# A nanobody against a Solimonas aminoglycoside phosphotransferase domain-containing protein

Let's begin with a tryptophan. It sits in a helical patch of our target, an aminoglycoside phosphotransferase domain-containing protein from Solimonas, with a proline next door and arginines, a glutamate and a tyrosine nearby. Our binder is a nanobody of 112 residues. Every structure and outcome you will meet comes from computer prediction and an assessment of the modelled interface, with nothing measured at the bench.

Here is the target, which may be one domain of the full protein: MLQPADIRREWPRIAAQVAAILQGDEETPEEVYAECRFGRAQLYRSADGFVVLKKYPREDTGRPELLLWLAHGEGGRDLLRQYQPQLIDIARAVGAATLAFRSRRRGFERLLDERWQLRAVEYQLKI

And here is the starting nanobody: EVQLVESGGGLVQAGGSLRLSCVASGITVSKTLMAWYRQPPGNERDWVATILGSWLDYADSVKGRFTVSRDNAKNTLYLQMNSLEPEDTATYYCWDGRGQIWGQGTLVTVSS

Numbering runs sequentially along each chain, with no antibody scheme. Our tryptophan is the target's W11. The nanobody meets this patch with its three binding loops, CDR1 to CDR3, and with its framework: its Y37 hydrogen-bonds to the backbone of target R8, its W47 rests on R8, its D46 forms a salt bridge with R9, and its Y37 and W102 lie against P12. Every swap is made in the binder, and each trial is compared with the best design so far, which I call the template.

Trial 1. We swap L to F at position 33, in CDR1, where the leucine packs against the target's Y33. The design ranks about the same, so the template stays. The phenylalanine reaches target W11 and E30 as well as Y33, while binder R98 shifts its packing from P29 to E30. The ring evidently fits, but touching more residues brings no clear gain here.

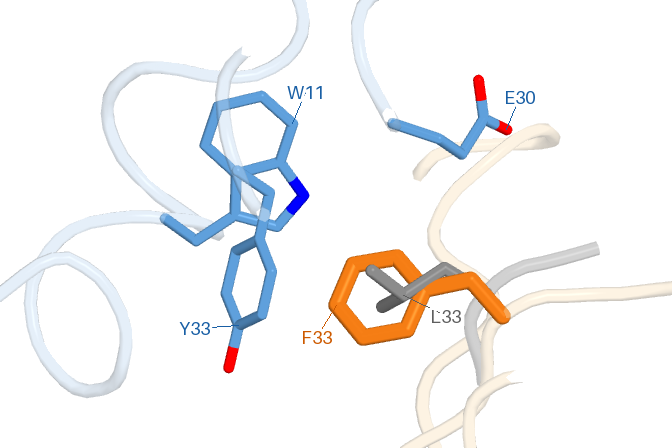
L to F at position 33 beside target W11, E30 and Y33, with the old side chain gray, the new one orange and target residues blue. Dashes in these pictures mark polar contacts in a single prediction; only those that persist from model to model count as bonds in the text.

Trial 2. Now take T to V at position 50, W to V at position 95 and G to H at position 97. In CDR2, T50 hydrogen-bonds to and packs on target Y33. In CDR3, W95 covers target W11, P12 and A15, and the backbone of G97 hydrogen-bonds to W11. The design ranks far lower, with no reliable placement on the target. Losing a hydroxyl, losing a large ring or crowding the loop could each be responsible.

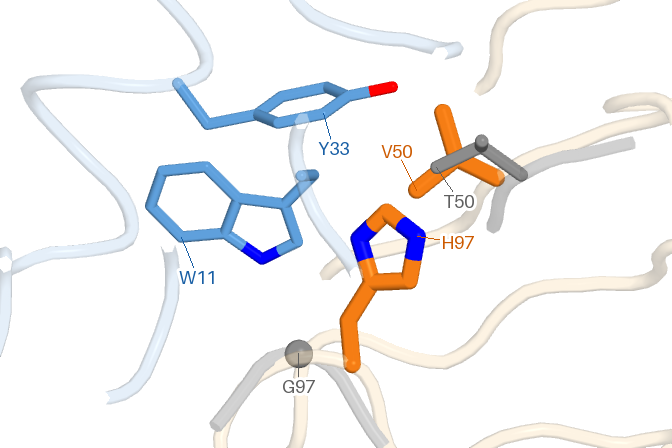
G to H at position 97 and T to V at position 50, with target W11 and Y33.

Trial 3. We swap D to N at position 57, in CDR2, where the aspartate forms salt bridges with target R8 and R37. This is predicted to weaken binding greatly, and the complex can no longer be modelled with confidence. Asparagine has nearly the same shape but no charge, so the likely lesson is that these arginines need a negative partner.

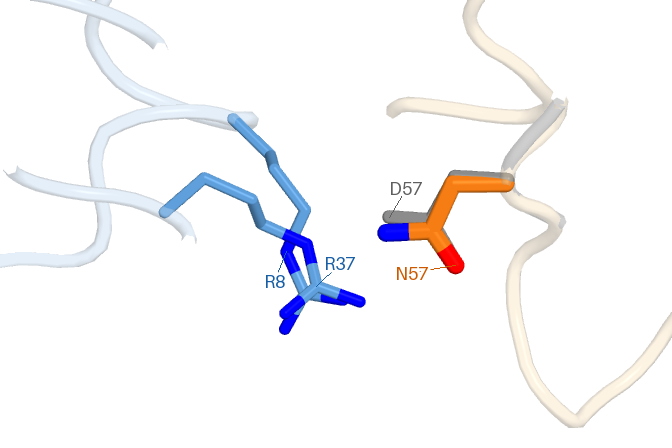
D to N at position 57, laid onto the earlier design's pose, with target R8 and R37.

Trial 4. Next is R to G at position 98. This CDR3 arginine lies against target P29 and forms a salt bridge with E30. The modelled interaction gets weaker, and the binder's position becomes uncertain. Glycine offers neither charge nor a side chain to pack, and it may also loosen the loop.

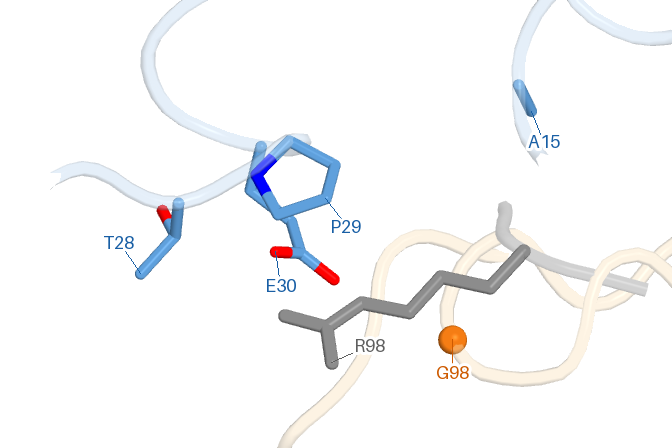
R to G at position 98, laid onto the earlier design's pose, with target A15, T28, P29 and E30.

Trial 5. Further along CDR3, we swap Q to V at position 100, where the glutamine rests on target A16. The design ranks lower and has no dependable pose. You might expect valine to suit an alanine neighbour, but perhaps a short, branched side chain cannot reach as glutamine does.

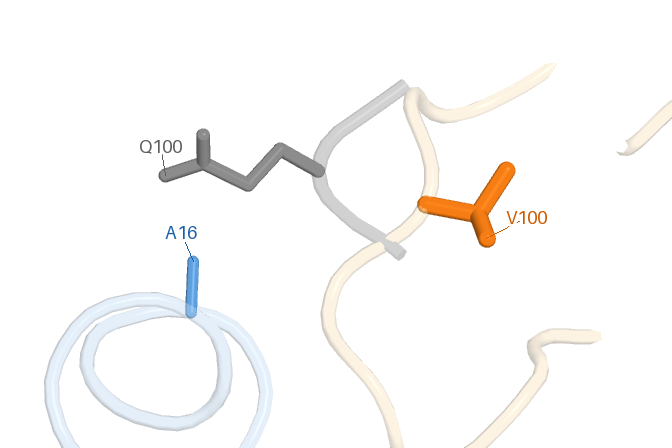
Q to V at position 100, with target A16.

Trial 6. Here the swap is W to S at position 95, at the ring that spans target W11, P12 and A15. The variant is predicted to bind far more weakly, with no clear docking arrangement. Small, polar serine probably leaves that nonpolar surface uncovered. This loss alone could account for trial 2, though it does not clear the other swaps made there.

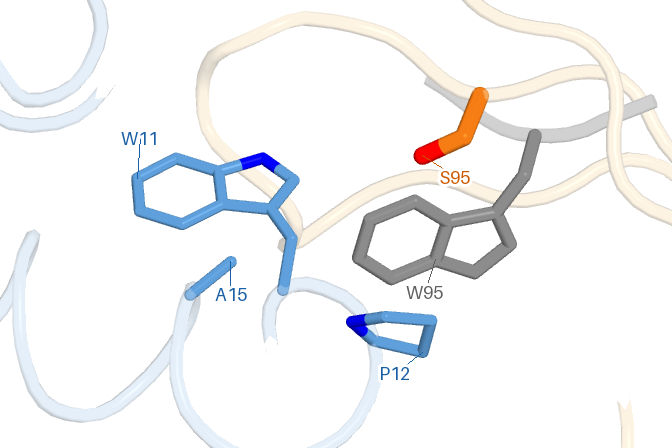
W to S at position 95, with target W11, P12 and A15.

Trial 7. We combine T to D at position 28, D to H at position 57 and G to L at position 97. The binder's T28, in CDR1, makes no lasting target contact, while D57 pairs with target R8 and R37 and the G97 backbone bonds to W11. The modelled interaction gets much weaker, and no trustworthy pose emerges. Losing the charge at 57 is a plausible cause, given trial 3, but we cannot separate the swaps.

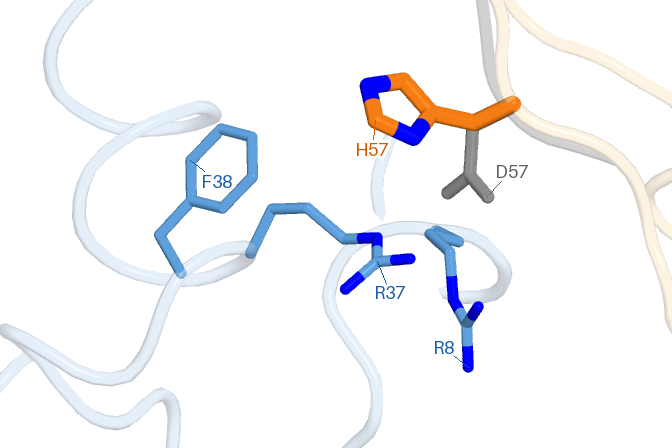
D to H at position 57, laid onto the earlier design's pose, with target R8, R37 and F38.

Trial 8. We swap W to M at position 95, again at the residue covering target W11, P12 and A15. The design ranks lower, though by less than with serine, and its placement is uncertain. Methionine may supply some of the nonpolar bulk, but a flexible chain seems an incomplete substitute for a broad, flat ring.

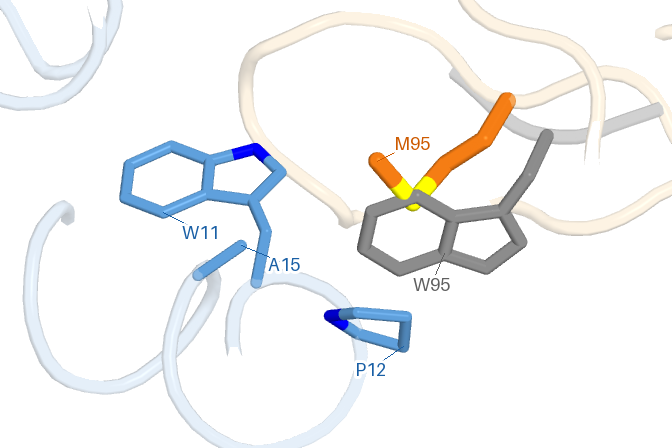
W to M at position 95, with target W11, P12 and A15.

Trial 9. Now we swap D to E at position 57, the partner of target R8 and R37. This is predicted to strengthen binding, and the design becomes the template. Glutamate keeps the salt bridges to both arginines, while binder W95 loses its contact with W11. The contacts alone don't explain the gain, but the extra methylene may let the charge meet the arginines at a more comfortable distance.

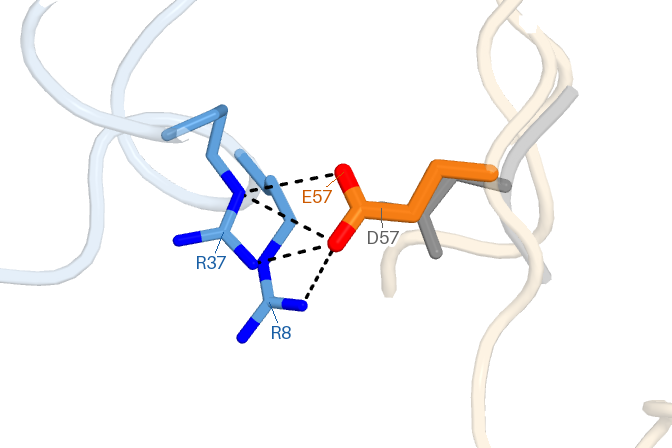
D to E at position 57, with target R8 and R37.

Trial 10. We swap G to D at position 97, where glycine offers only its backbone hydrogen bond to target W11. The design ranks higher, and we carry D97 forward with E57. The aspartate packs against W11 and E30 in place of that bond. Binder W95 now packs on W11 and A15, and R98 leaves P29. Notice that the new negative charge sits close to E30, which should repel it. Presumably the improved packing around W11 outweighs that cost.

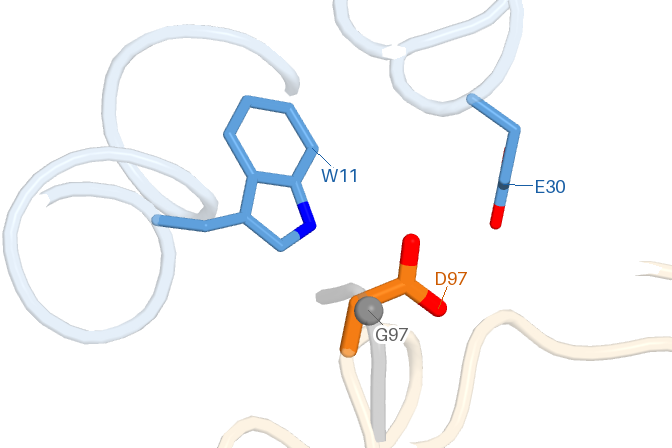
G to D at position 97, with target W11 and E30.

Trial 11. Next comes G to R at position 53, a CDR2 site with no steady hold on the target. Predicted binding is essentially unchanged, and we keep the template. The arginine finds no regular partner either, which probably explains why so large a change matters so little.

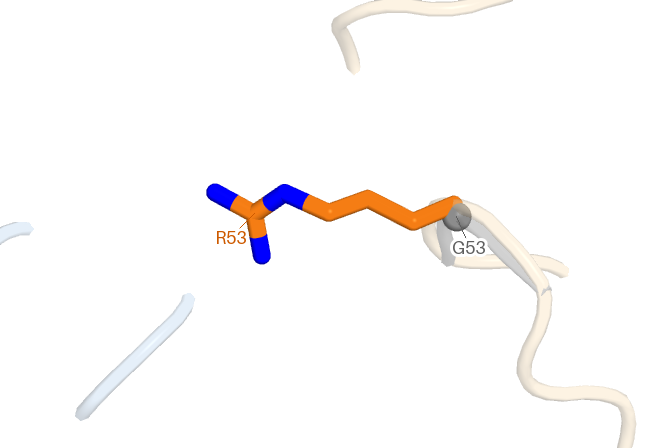
G to R at position 53, with no target residue close enough to be drawn.

Trial 12. We try L to R at position 33, T to Y at position 50 and D to T at position 97. In this template, binder L33 touches target W11 and Y33, T50 bonds to Y33, and D97 lies against W11 and E30. The design ranks far lower, and the prediction cannot settle on a pose. A charge among aromatic rings or a bulky tyrosine at 50 could disrupt the fit, as could losing the aspartate. No swap can be singled out.

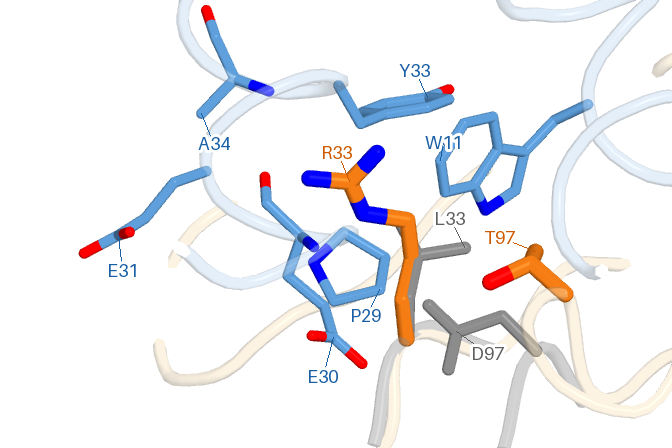
L to R at position 33 and D to T at position 97, laid onto the earlier design's pose, with target residues including W11, E30 and Y33.

Trial 13. This time we make L to F at position 33, G to R at position 53 and Q to K at position 100. Binder L33 packs on target W11 and Y33, G53 has no steady contact, and Q100 now touches A15 and A16 and hydrogen-bonds to the A16 backbone. The design is predicted to bind more tightly, so all three swaps enter the template. F33 meets target W11, E30 and Y33, R53 remains unengaged, and K100 keeps the alanine contacts without the hydrogen bond. Binder D97 gains a hydrogen bond to W11 and stops packing on E30, while W55 loses target Y33. It is tempting to credit lysine, since the other swaps were neutral alone on earlier templates. But lysine is not tested alone, so the gain belongs to the combination.

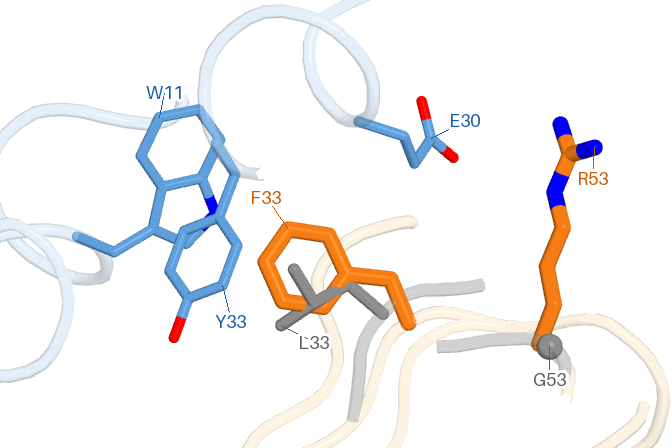
L to F at position 33 and G to R at position 53, with target W11, E30 and Y33.

Trial 14. We make T to S at position 50, L to N at position 52 and D to E at position 97. Binder T50 bonds to and packs on target Y33, its CDR2 neighbour L52 rests on E30, and D97 bonds to and packs on W11. The modelled interaction gets far weaker, with no convincing pose. The CDR2 swaps remove nonpolar surface, and a longer acid might push its charge toward E30. Conservative-looking swaps can be costly together, though we can't say which matters most.

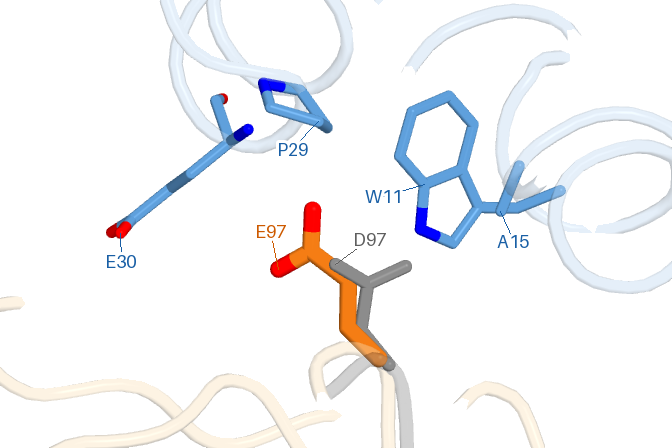
D to E at position 97, with target W11, A15, P29 and E30.

Trial 15. We swap D to G at position 97, where the aspartate holds target W11 and sits near the like charge of E30. The design ranks lower. Glycine restores the backbone hydrogen bond to W11 but does not pack against it, and binder K100 slips off A15. This agrees with trial 10: the aspartate seems to contribute more than its repulsion costs.

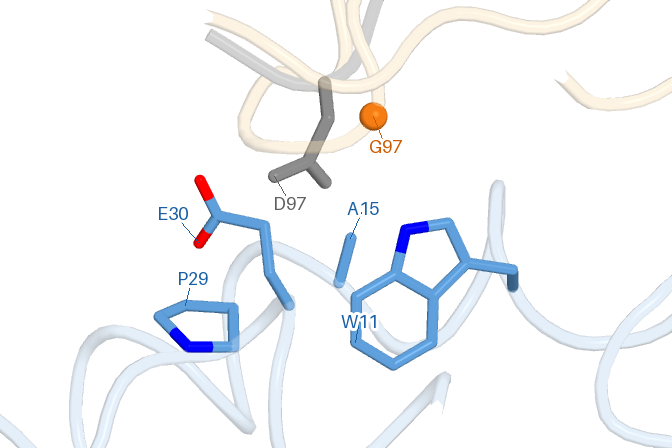
D to G at position 97, with target W11, A15, P29 and E30.

Trial 16. Now we swap D to L at position 97, starting from those same contacts with target W11. This is predicted to weaken binding sharply. Leucine makes a backbone hydrogen bond to W11 and packs on target W11 and Y33, and binder R98 gains packing on E30. But look at the neighbours: binder F33 loses both aromatic partners, and K100 loses A15. The greasy side chain probably competes for space that the phenylalanine uses better.

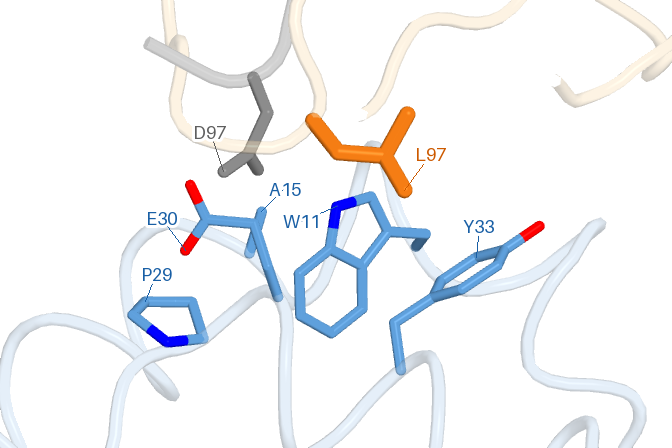
D to L at position 97, with target W11, A15, P29, E30 and Y33.

Trial 17. We swap F to W at position 33, where the phenylalanine sits against target W11, E30 and Y33. The variant is predicted to bind more weakly, and the template stands. Tryptophan touches the same residues, but binder T50 loses its hydrogen bond and packing with target Y33, and D97 no longer packs on W11. The larger ring seems to nudge its neighbours out of place.

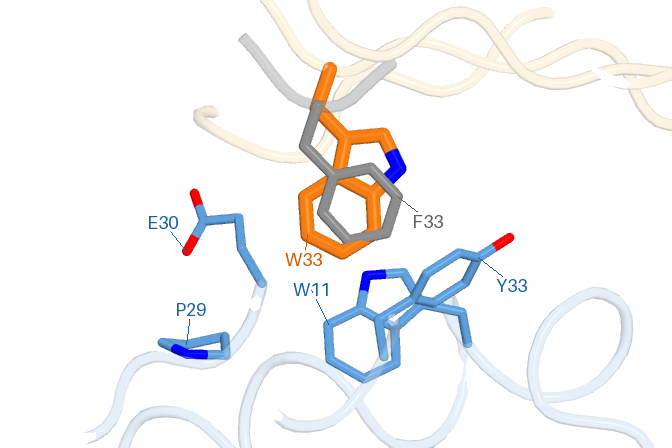
F to W at position 33, with target W11, P29, E30 and Y33.

The best design overall is the one from trial 13. It carries F33, R53, E57, D97 and K100, ranks far higher than the start, and has a confidently predicted interface.

Here is its sequence: EVQLVESGGGLVQAGGSLRLSCVASGITVSKTFMAWYRQPPGNERDWVATILRSWLEYADSVKGRFTVSRDNAKNTLYLQMNSLEPEDTATYYCWDDRGKIWGQGTLVTVSS

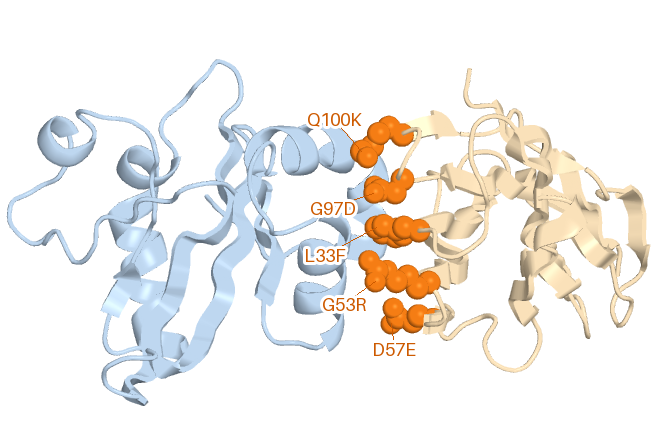
The whole final complex, with the target pale blue, the binder pale orange and the side chains that differ from the start as orange spheres.

So what does this target want? At binder position 57, the predictions favor a negative charge facing target R8 and R37, with glutamate ahead of aspartate. At 95 they favor tryptophan, over target P12. At 97 they favor aspartate, short and polar against target W11, despite nearby E30. Position 33 accommodates leucine or phenylalanine by the target's aromatic rings, and position 100 suits a long side chain, glutamine or lysine, along A15 and A16. Position 53 appears tolerant.

The modelled interface also rests on binder T50 at target Y33, L52 at E30, W55 at R37 and F38, and framework residues Y37, D46, W47 and W102 along R8, R9 and P12, although none of these is tested alone. Binder R98 does better than glycine in the starting design, but has no steady contact in the final one.

The predictions argue against neutralizing 57, shrinking 95, putting valine at 100, or crowding the space beside target W11 with leucine at 97 or tryptophan at 33. There, they favor a side chain that fits while leaving its neighbours' contacts intact.